# Antibody Fv design against fatty acid binding protein 7

## The starting design and how it sat

The starting design was an antibody Fv modelled against fatty acid binding protein 7, brain, b, from Characoidei. All structures and binding effects here were computed and would need experiments to confirm them.

Target sequence: MDALCGSWKMVKSENVDDYLKALGHDDELRQIGNIVKPMITISQDGDTVVVKTETSVKSSESSFILGQELDHTTIDNRNCKSVVYVDEGQLVHVQKWDGNVTTITREVKDGQMIVTLTFEDAVAVCAYDRV

Starting design: VH: EVQLVESGGGLIQPGGSLRLSCAASGFIFSLSWMSWVRQAPGKGLEWVSVIQSSGKTDYADSVKGRFTISRDNSKNTLYLQMNSLRAEDTAVYYCARELFDFFSYWGQGTLVTVSS VL: DIQMTQSPSSVSASVGDRVTITCRASQGDDAYTAWYQQKPGKAPKLLIYANTIPSSGVPSRFSGSGSGTDFTLTISSLQPEDFATYYCQQDYGTPETTFGPGTKVDIK

The two are predicted to dock like this:
């Protein structure tokens, strides 16, 4: 968890379009998702993890209590039940809505934060550099 | 293909009421913020109202208390109930999908004429 | 509330001309600007959002620029299908939004 704290800027992404398409998003939202390069700030105070996301079109901030499921509205407007926990050095975020489940994992690998987004058969991978 | 089709416009006398509908397809309606934007003949664009994906609403001051925006996600339909209509409400009313505070898709509009 | 102006209110131009339209907000507070094209009898069409980003399918001759209170739409080489009215829009992170008064681009 300590290694993930700080500010990170996306430098590379793969298969984001496939992930957003699997979620059912239209062409305009997918265009935005394919071109933005977010900055993510992760902080932790005890069991509370705060994830701030800043893009050229929108900023958001979400607060989670590790292991506790809570209501969460995603930046793409999904009203989810979210749980965030640490597993084998990874920060795992599971989102459930309307009978669907997507999983987002964050880990530090070779000095980069690697974010993997999985929904059904779609797997997107995004690499972030520490700022 | 995205489609937004407005209906329900017409001629009405001042003080009357109309209900506009907008049928949506080609995008996830339940996740979208939806707005009404109007244009008086020969004039510019004026935002009227928004309903968020959460169901929260907001209105331009010129229509507060007279207009009510609503949605039915099971029918992919946006509504505008217009009461106590005035001559200055005469306009083409557009249904628009809002994406991050800008209007990515527009219907072709429905004309509302308020005159005696 | 925020007042929007556009300059010029109209312009006569020939095919191939460079056309520049300016939008100014009464307040500058990190707002984002969008630009819309509207042809007579038709609905507006989104051209540019977030100051500079072209909407899907928008020709490369359309570009947006600016920051703060001053924003510009540029048509680098005017085409016959570009004769229309252009509106800017700003949003200050509230549910309310404001459109500029429009700029009409006509054939010279």
């Amino acid at each position: 968890m300590d290694a993930l704290c700080g500010s990170w800027k996306m430098v590379k992404s793969e298969n984001v379009d496939d992930y957003l398409k699997a979620l059912g998003h239209d062409d305009e939202l997918r265009q935005i998702g394919n071109i933005v390069k977010p900055m993510i700030t992760i902080s932790q105070d005890g069991d509370t993890v705060v994830v701030k996301t800043e893009t050229s079109v929108k900023s958001s901030e979400s607060s989670f209590i590790l292991g506790q499921e809570l209501d969460h509205t995603t930046i793409d407007n999904r009203n989810c039940k979210s749980v965030v926990y640490v597993d084998e050095g990874q920060l795992v975020h599971v989102q459930k809505w309307d009978g669907n489940v997507t999983t987002i994992t964050r880990e530090v690998k070779d000095g980069q934060m690697i974010v993997t987004l999985t929904f059904e058969d779609a797997v997107a991978v995004c690499a972030y550099d520490r700022v | 293909e995205v489609q937004l089709v407005e209906s329900g416009g017409g001629l009405i006398q001042p003080g009357g009421s109309l209900r506009l509908s907008c049928a949506a397809s080609g995008f996830i309606f339940s996740l979208s913020w939806m707005s009404w934007v109007r244009q008086a003949p020969g004039k510019g664009l004026e935002w009227v109202s928004v309903i968020q994906s959460s169901g929260k609403t907001d209105y331009a001051d010129s229509v507060k208390g007279r207009f009510t925006i609503s949605r039915d996600n099971s029918k992919n339909t946006l509504y505008l109930q217009m009461n106590s209509l005035r001559a200055e409400d005469t306009a083409v009313y557009y249904c628009a999908r809002e994406l991050f505070d800008f209007f990515s898709y527009w219907g072709q509009g429905t004309l509302v004429t308020v005159s005696s | 509330d925020i007042q929007m102006t556009q300059s010029p209110s109209s312009v006569s131009a020939s095919v191939g001309d460079r056309v520049t339209i300016t939008c100014r907000a009464s307040q500058g507070d990190d707002a984002y600007t969008a630009w819309y094209q509207q042809k007579p009898g038709k609905a507006p069409k989104l051209l540019i959002y977030a100051n500079t980003i072209p909407s899907s399918g928008v020709p490369s001759r359309f570009s947006g620029s600016g920051s703060g209170t001053d924003f510009t739409l540029t048509i680098s080489s005017l085409q016959p299908e570009d004769f229309a009215t252009y509106y800017c829009q700003q949003d200050y992170g509230t549910p309310e939004t404001t459109f500029g008064p429009g700029t009409k681009v006509d054939i010279k």

Binder residues carry H: for the heavy chain or L: for the light chain, and target residues have no prefix. Numbering runs sequentially along each chain and follows no antibody scheme.

The target's loop residue D26 formed a salt bridge with H:R97 and lay against H:F27 and H:Y105. Nearby, H:I28 rested on G24, while H:L31 leaned on R78 and hydrogen-bonded through its backbone to N77. In CDR-H3, H:L99 covered the helical residues E28, L29 and I32, and H:F100 reached across I32, V57 and K58.

On the light chain, L:Y49 met I32 and V57, L:A50 touched V57, and L:Y32 engaged the target's S56. CDR-L2 also supplied hydrogen bonds, from L:S55 to E28 and from the backbones of L:P54 and L:S56 to Q31.

## The D26 loop and the CDR-L2 edge

Step 1 combined H:S53G in CDR-H2 with H:Y105G in CDR-H3. The bottom line was far poorer predicted binding. The serine had only grazed N77, whereas the tyrosine ring had rested on D26. The variant could not be placed reliably on the target. Glycines remove side chains and add backbone freedom, so the loops may have lost their shape, but neither mutation could be blamed alone.

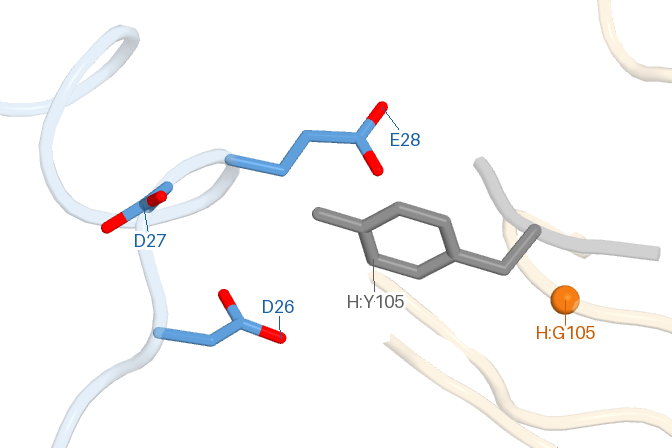
H:Y105G near target D26, D27 and E28, with the old side chain in gray, the new residue in orange and target residues in blue. Throughout, dashed lines are the polar contacts of just the one model drawn; the text counts only contacts that most of the models share.

In step 2, the binder bearing L:I53K and L:S55Y, both in CDR-L2, was predicted to stick far worse than the reference, the best design so far. L:I53 had lightly touched I35, S56 and V57, and L:S55 had hydrogen-bonded to E28. No dependable bound structure emerged. A charge beside a largely nonpolar patch and a bulky ring in place of a small hydrogen-bonding group were both plausible causes.

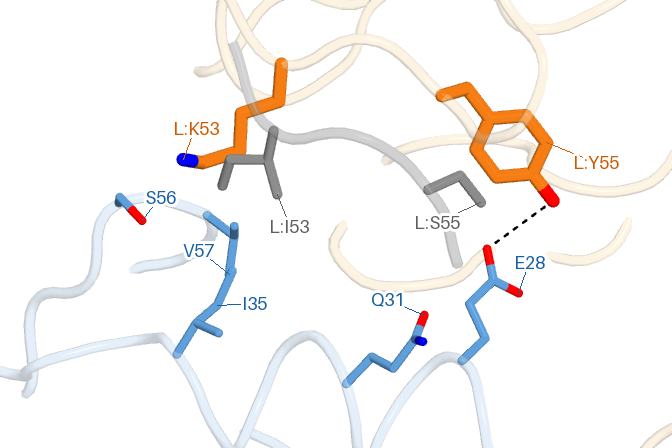
L:I53K and L:S55Y with target E28, Q31, I35, S56 and V57.

Step 3 tried H:G26L in CDR-H1, and the computed verdict was a severely impaired binder. The glycine had scarcely reached D26, and the variant's placement was uncertain, so contacts did not explain the loss. The loop may have needed a backbone conformation that glycine adopts more easily than leucine.

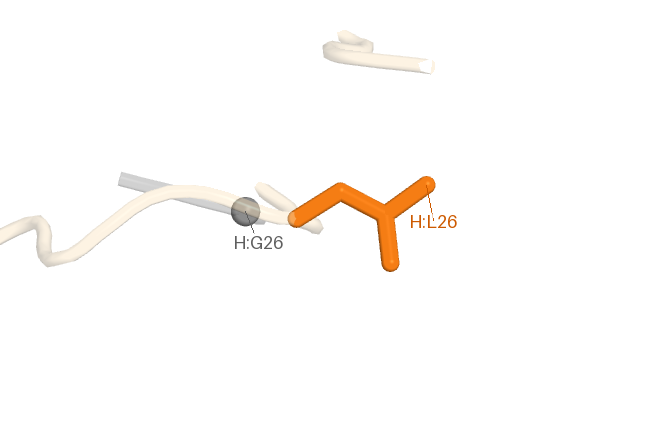
H:G26L, with no target residue close enough to be drawn.

Step 4 paired L:P54N with L:S55Q in CDR-L2. Had these been adopted, the target would have been held far more weakly, according to the prediction. The proline's backbone had bonded to Q31 and the serine to E28, but the variant had no clear binding position. Losing proline may have loosened the loop, or glutamine may have been too long for the serine's place. Both replacements of L:S55 fared badly, though neither was tested alone.

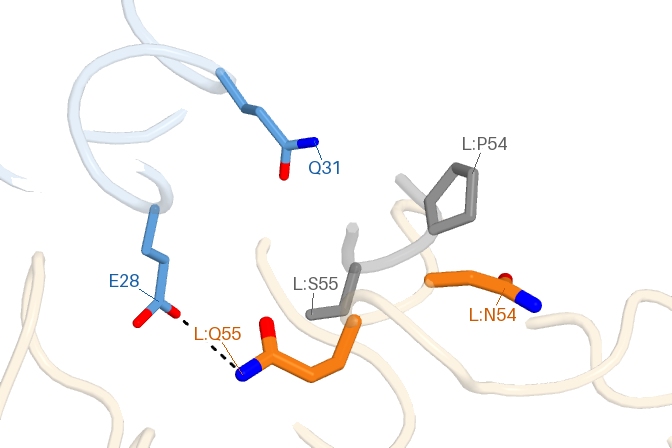
L:S55Q and L:P54N beside target E28 and Q31.

In step 5, the sequence containing L:I53L was predicted to bind more loosely. The isoleucine's contacts with I35, S56 and V57 had been marginal, yet the swap left the complex poorly defined. Leucine is just as large and similarly nonpolar, which suggested that isoleucine's branching near the backbone helped shape CDR-L2. The starting design remained the reference.

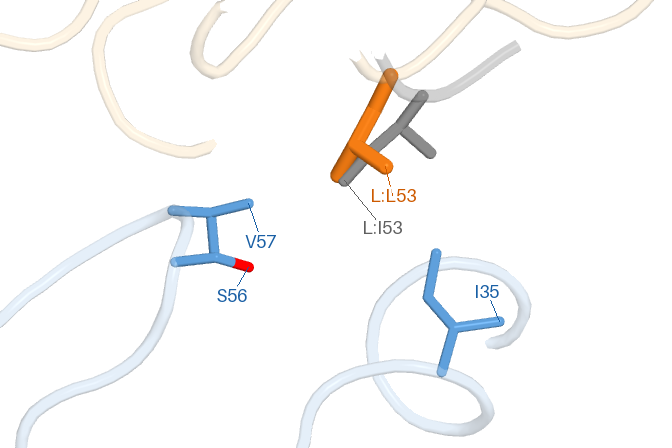
L:I53L with target I35, S56 and V57.

## The acidic patch and the N77 strand

Step 6 introduced H:W33D in CDR-H1 and H:Y105V in CDR-H3. The net result was improved predicted binding, and the variant became the reference. Where tryptophan had merely brushed N77, aspartate formed a hydrogen bond, a natural pairing of carboxylate and amide. Valine gave up the tyrosine's contact with D26 and only skimmed E28.

The surroundings shifted too. E28 lost its bond to L:S55 but gained a salt bridge with H:R97 and a hydrogen bond with H:S104, while H:F100 reached L29. Either mutation could have driven the gain. The tyrosine was evidently dispensable in this setting, so losing its ring was not necessarily the problem in step 1.

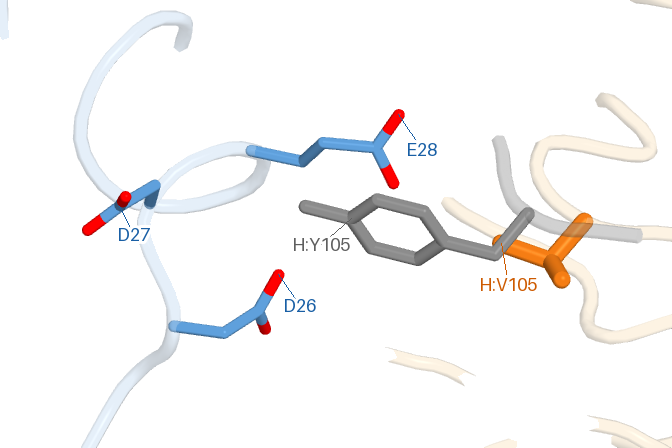
H:Y105V near target D26, D27 and E28.

In step 7, the binder bearing H:R97G in CDR-H3 was expected to stick far worse than the new reference. The arginine had formed salt bridges with D26 and E28, and without it no reliable complex was obtained. Glycine offered neither charge nor reach, probably leaving this acidic patch without its main partner.

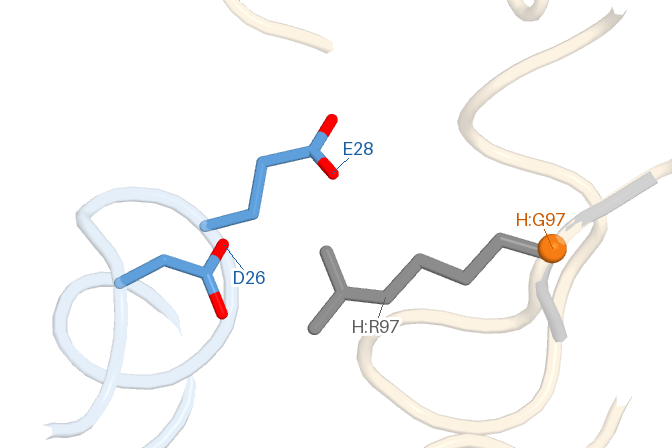
H:R97G laid onto the earlier design's pose, with target D26 and E28.

Step 8 combined H:S53A with L:I53P, and the modelled verdict was an impaired binder. In the reference, H:S53 lay against N77, hydrogen-bonded to that residue's backbone and used its own backbone to bond to N79. Alanine kept only the packing. The proline came faintly into contact with I35, where the isoleucine no longer had a steady partner, and H:F100 lost L29. The missing hydroxyl could have explained the decline, but so could a proline constraining CDR-L2.

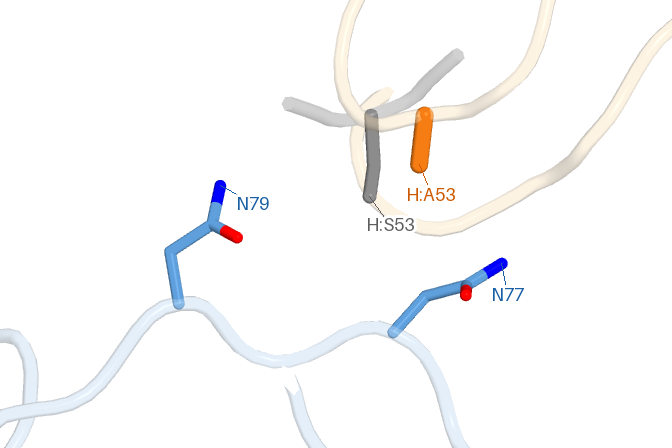
H:S53A beside target N77 and N79.

Step 9 tried H:L31P in CDR-H1 with H:R97W. Adopting them would have meant a far weaker predicted hold on the target. H:L31 had engaged N77 through its backbone and R78 through its side chain, while H:R97 had paired with D26 and E28. The variant settled into no trustworthy position. Proline lacks a backbone NH and tryptophan lacks a positive charge, so either site could have suffered, although step 7 suggested that losing the arginine was enough.

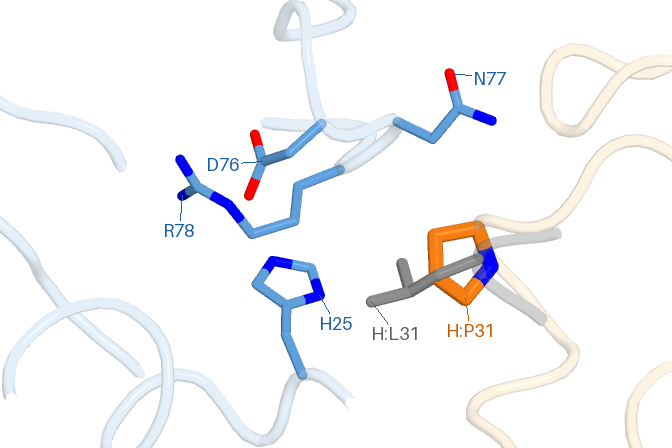
H:L31P laid onto the earlier design's pose, with target H25, D76, N77 and R78.

In step 10, the sequence containing H:S53L alone was computed to bind far more loosely. The serine had been hydrogen-bonded to N77 and N79, and the leucine variant could not be positioned with confidence. A larger, nonpolar side chain probably did not fit so close to the strand. The step 6 design stayed the reference.

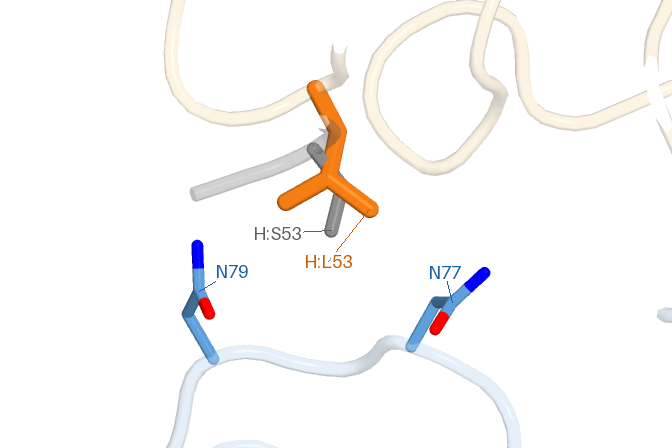
H:S53L with target N77 and N79.

## CDR-H1 and CDR-H2, from G24 to N79

Step 11 brought H:L31F together with H:S54N in CDR-H2. The bottom line was improved predicted binding, and both were carried forward. Phenylalanine kept the backbone bond to N77 and the contact with R78, and extended to the target's H25 and W97. Asparagine, like the serine before it, only grazed T73 and N79. Meanwhile, E28 lost its links to H:R97 and H:S104.

An aromatic ring suits the flat faces of histidine, arginine and tryptophan side chains. That offered a plausible explanation, though no variant separated the two mutations.

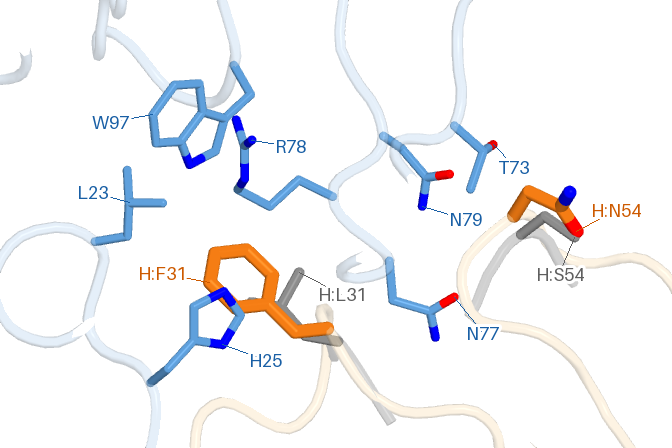
H:L31F and H:S54N among target L23, H25, T73, N77, R78, N79 and W97.

In step 12, the binder bearing H:I28T in CDR-H1 was predicted to stick better than the reference, and replaced it. Isoleucine had simply rested on G24, whereas threonine hydrogen-bonded to its backbone. H:F31 also gained contact with G24, and H:S104 recovered its bond to E28. A target glycine presents little but backbone, so a small branched side chain with a hydroxyl was probably the better match.

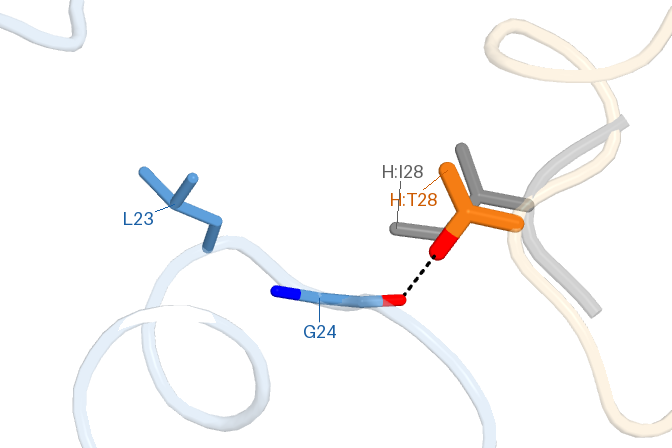
H:I28T next to target L23 and G24.

Step 13 paired H:S30I in CDR-H1 with H:S53A. The computed verdict was a roughly equivalent binder, and neither mutation was kept. H:S30 had faintly touched N77 and D98, and isoleucine brushed only N77. Alanine lost the serine's bond to the N77 backbone but retained the backbone bond to N79. Elsewhere, H:F31 lost W97, H:T28 gained hydrogen bonding to D26, and H:D101 formed a salt bridge with K58. These gains may have offset the losses. The H:S53 hydroxyl was therefore not essential in every setting.

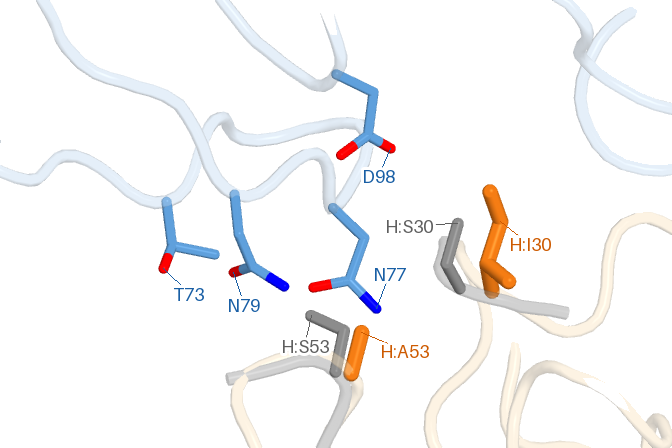
H:S53A and H:S30I with target T73, N77, N79 and D98.

## CDR-H3 and the light chain along the helix

Step 14 introduced H:F27K in CDR-H1 and H:R97K in CDR-H3. Had they been adopted, the modelled grip on the target would have been far weaker. H:K97 preserved the salt bridge with D26, but H:K27 lost the ring's packing there and hardly reached G24. The bonds from H:T28 to G24 and from H:S104 to E28 disappeared, as did the contact of H:F31 with W97. A charge pair at D26 was thus insufficient. The phenylalanine may have braced CDR-H1, or arginine's broad head group may have done something lysine could not.

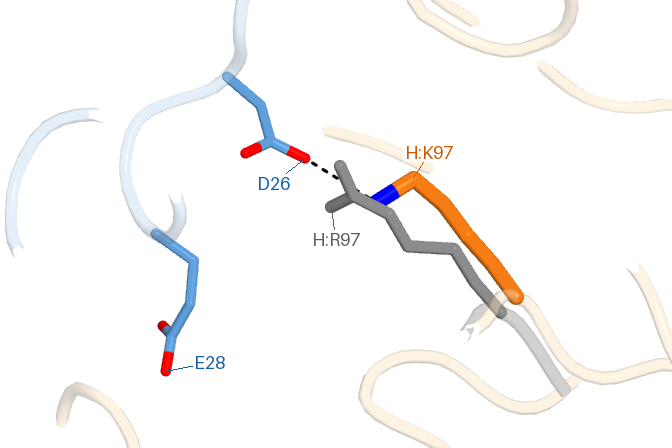
H:R97K with target D26 and E28.

In step 15, the sequence containing L:S56G in CDR-L2 bound with about unchanged predicted tightness, and the reference stood. By then the serine only skimmed Q31, and glycine made no lasting contact. There was apparently little to lose by removing this side chain.

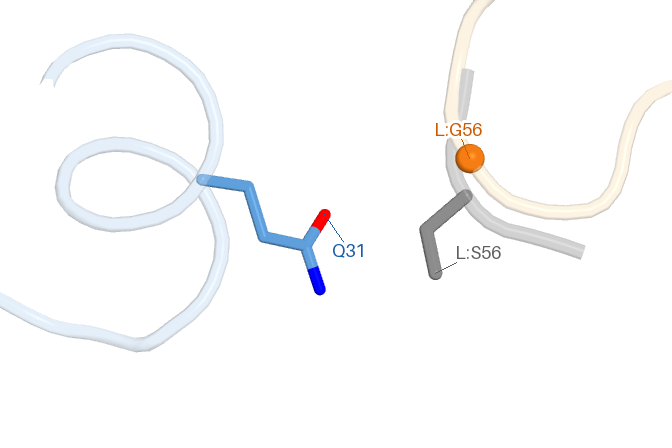
L:S56G near target Q31.

Step 16 combined H:F100L in CDR-H3 with the framework mutation L:Y49N. The upshot was poorer predicted binding, and the pair was dropped. Leucine still met I32, V57 and K58 but missed L29. Asparagine kept only a trace of the tyrosine's contact with I32 and none with V57. Although L:A50 picked up V57, H:L99 lost I32 and H:S104 lost its bond to E28. The smaller side chains probably covered this hydrophobic patch less fully, though their separate effects were unknown.

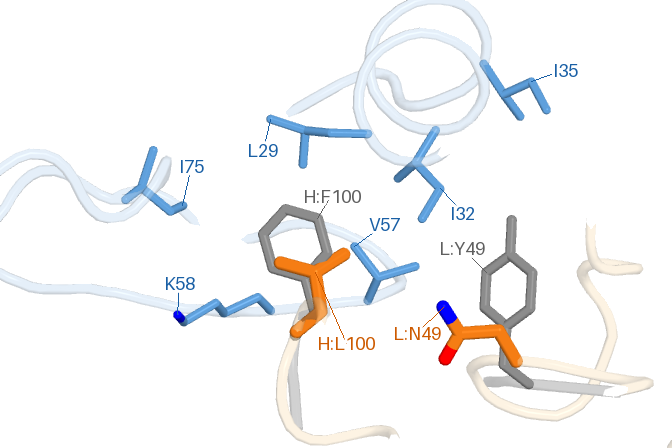
H:F100L and L:Y49N with target L29, I32, I35, V57, K58 and I75.

In step 17, the binder bearing H:E98R in CDR-H3 and L:S56L in CDR-L2 was predicted to stick better than the reference, and took its place. Where serine had just reached Q31, leucine lay against D27, E28 and Q31. E28 also changed hydrogen-bond partners, from H:S104 back to L:S55. Even polar residues offer carbon surface, which may explain why leucine fitted there.

Neither H:E98 nor H:R98 touched the target steadily. The charge reversal could still have helped near an acidic surface or altered the loop, so the gain belonged to the pair.

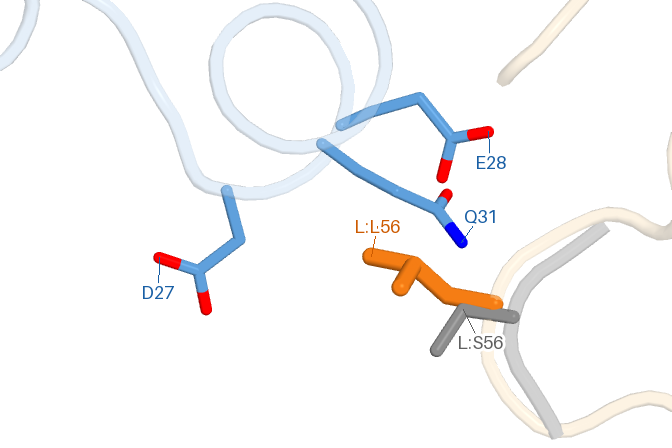
L:S56L with target D27, E28 and Q31.

## The whole interface

The step 17 design was the best overall, with far better predicted binding than the start and a confidently modelled interface. It carried H:I28T, H:L31F, H:W33D, H:S54N, H:E98R, H:Y105V and L:S56L. Of these, only H:I28T had been tested alone.

Final design: VH: EVQLVESGGGLIQPGGSLRLSCAASGFTFSFSDMSWVRQAPGKGLEWVSVIQSNGKTDYADSVKGRFTISRDNSKNTLYLQMNSLRAEDTAVYYCARRLFDFFSVWGQGTLVTVSS VL: DIQMTQSPSSVSASVGDRVTITCRASQGDDAYTAWYQQKPGKAPKLLIYANTIPSLGVPSRFSGSGSGTDFTLTISSLQPEDFATYYCQQDYGTPETTFGPGTKVDIK

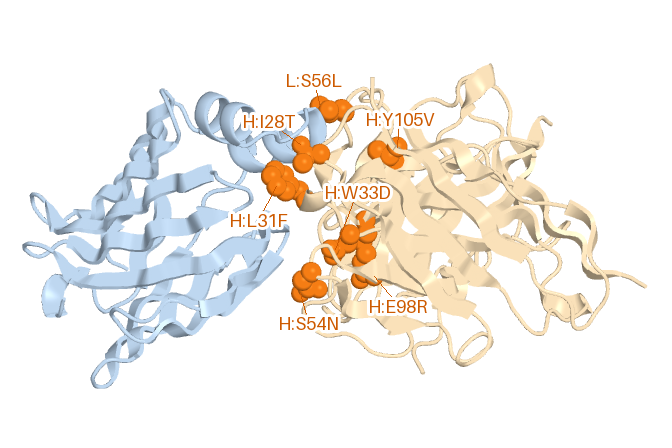
The whole final complex, with the target in pale blue, the binder in pale orange and side chains that differ from the start as orange spheres.

## What this target wants from a binder

The predictions favored arginine at H:97 to pair with D26, with phenylalanine at H:27 alongside. Over L29, I32 and V57, they favored the large hydrophobic side chains of H:L99, H:F100 and L:Y49. The best design also placed an aromatic ring at H:31 against G24, H25, R78 and W97, and a leucine at L:56 along the helix.

Around those contacts, the predictions favored short hydrogen-bonding side chains: H:T28 for the G24 backbone, H:D33 for N77, H:S53 for N77 and N79, and L:S55 for E28.

They argued most directly against stripping away the H:R97 side chain or putting leucine at H:26 or H:53, and less strongly against leucine at L:53. Alanine at H:53 was tolerated in one pairing but not in another. Evidence from paired mutations also discouraged lysine at H:27, proline at H:31, glycines at H:53 and H:105, other changes across L:53 to L:55, and shrinking H:F100 and L:Y49 together.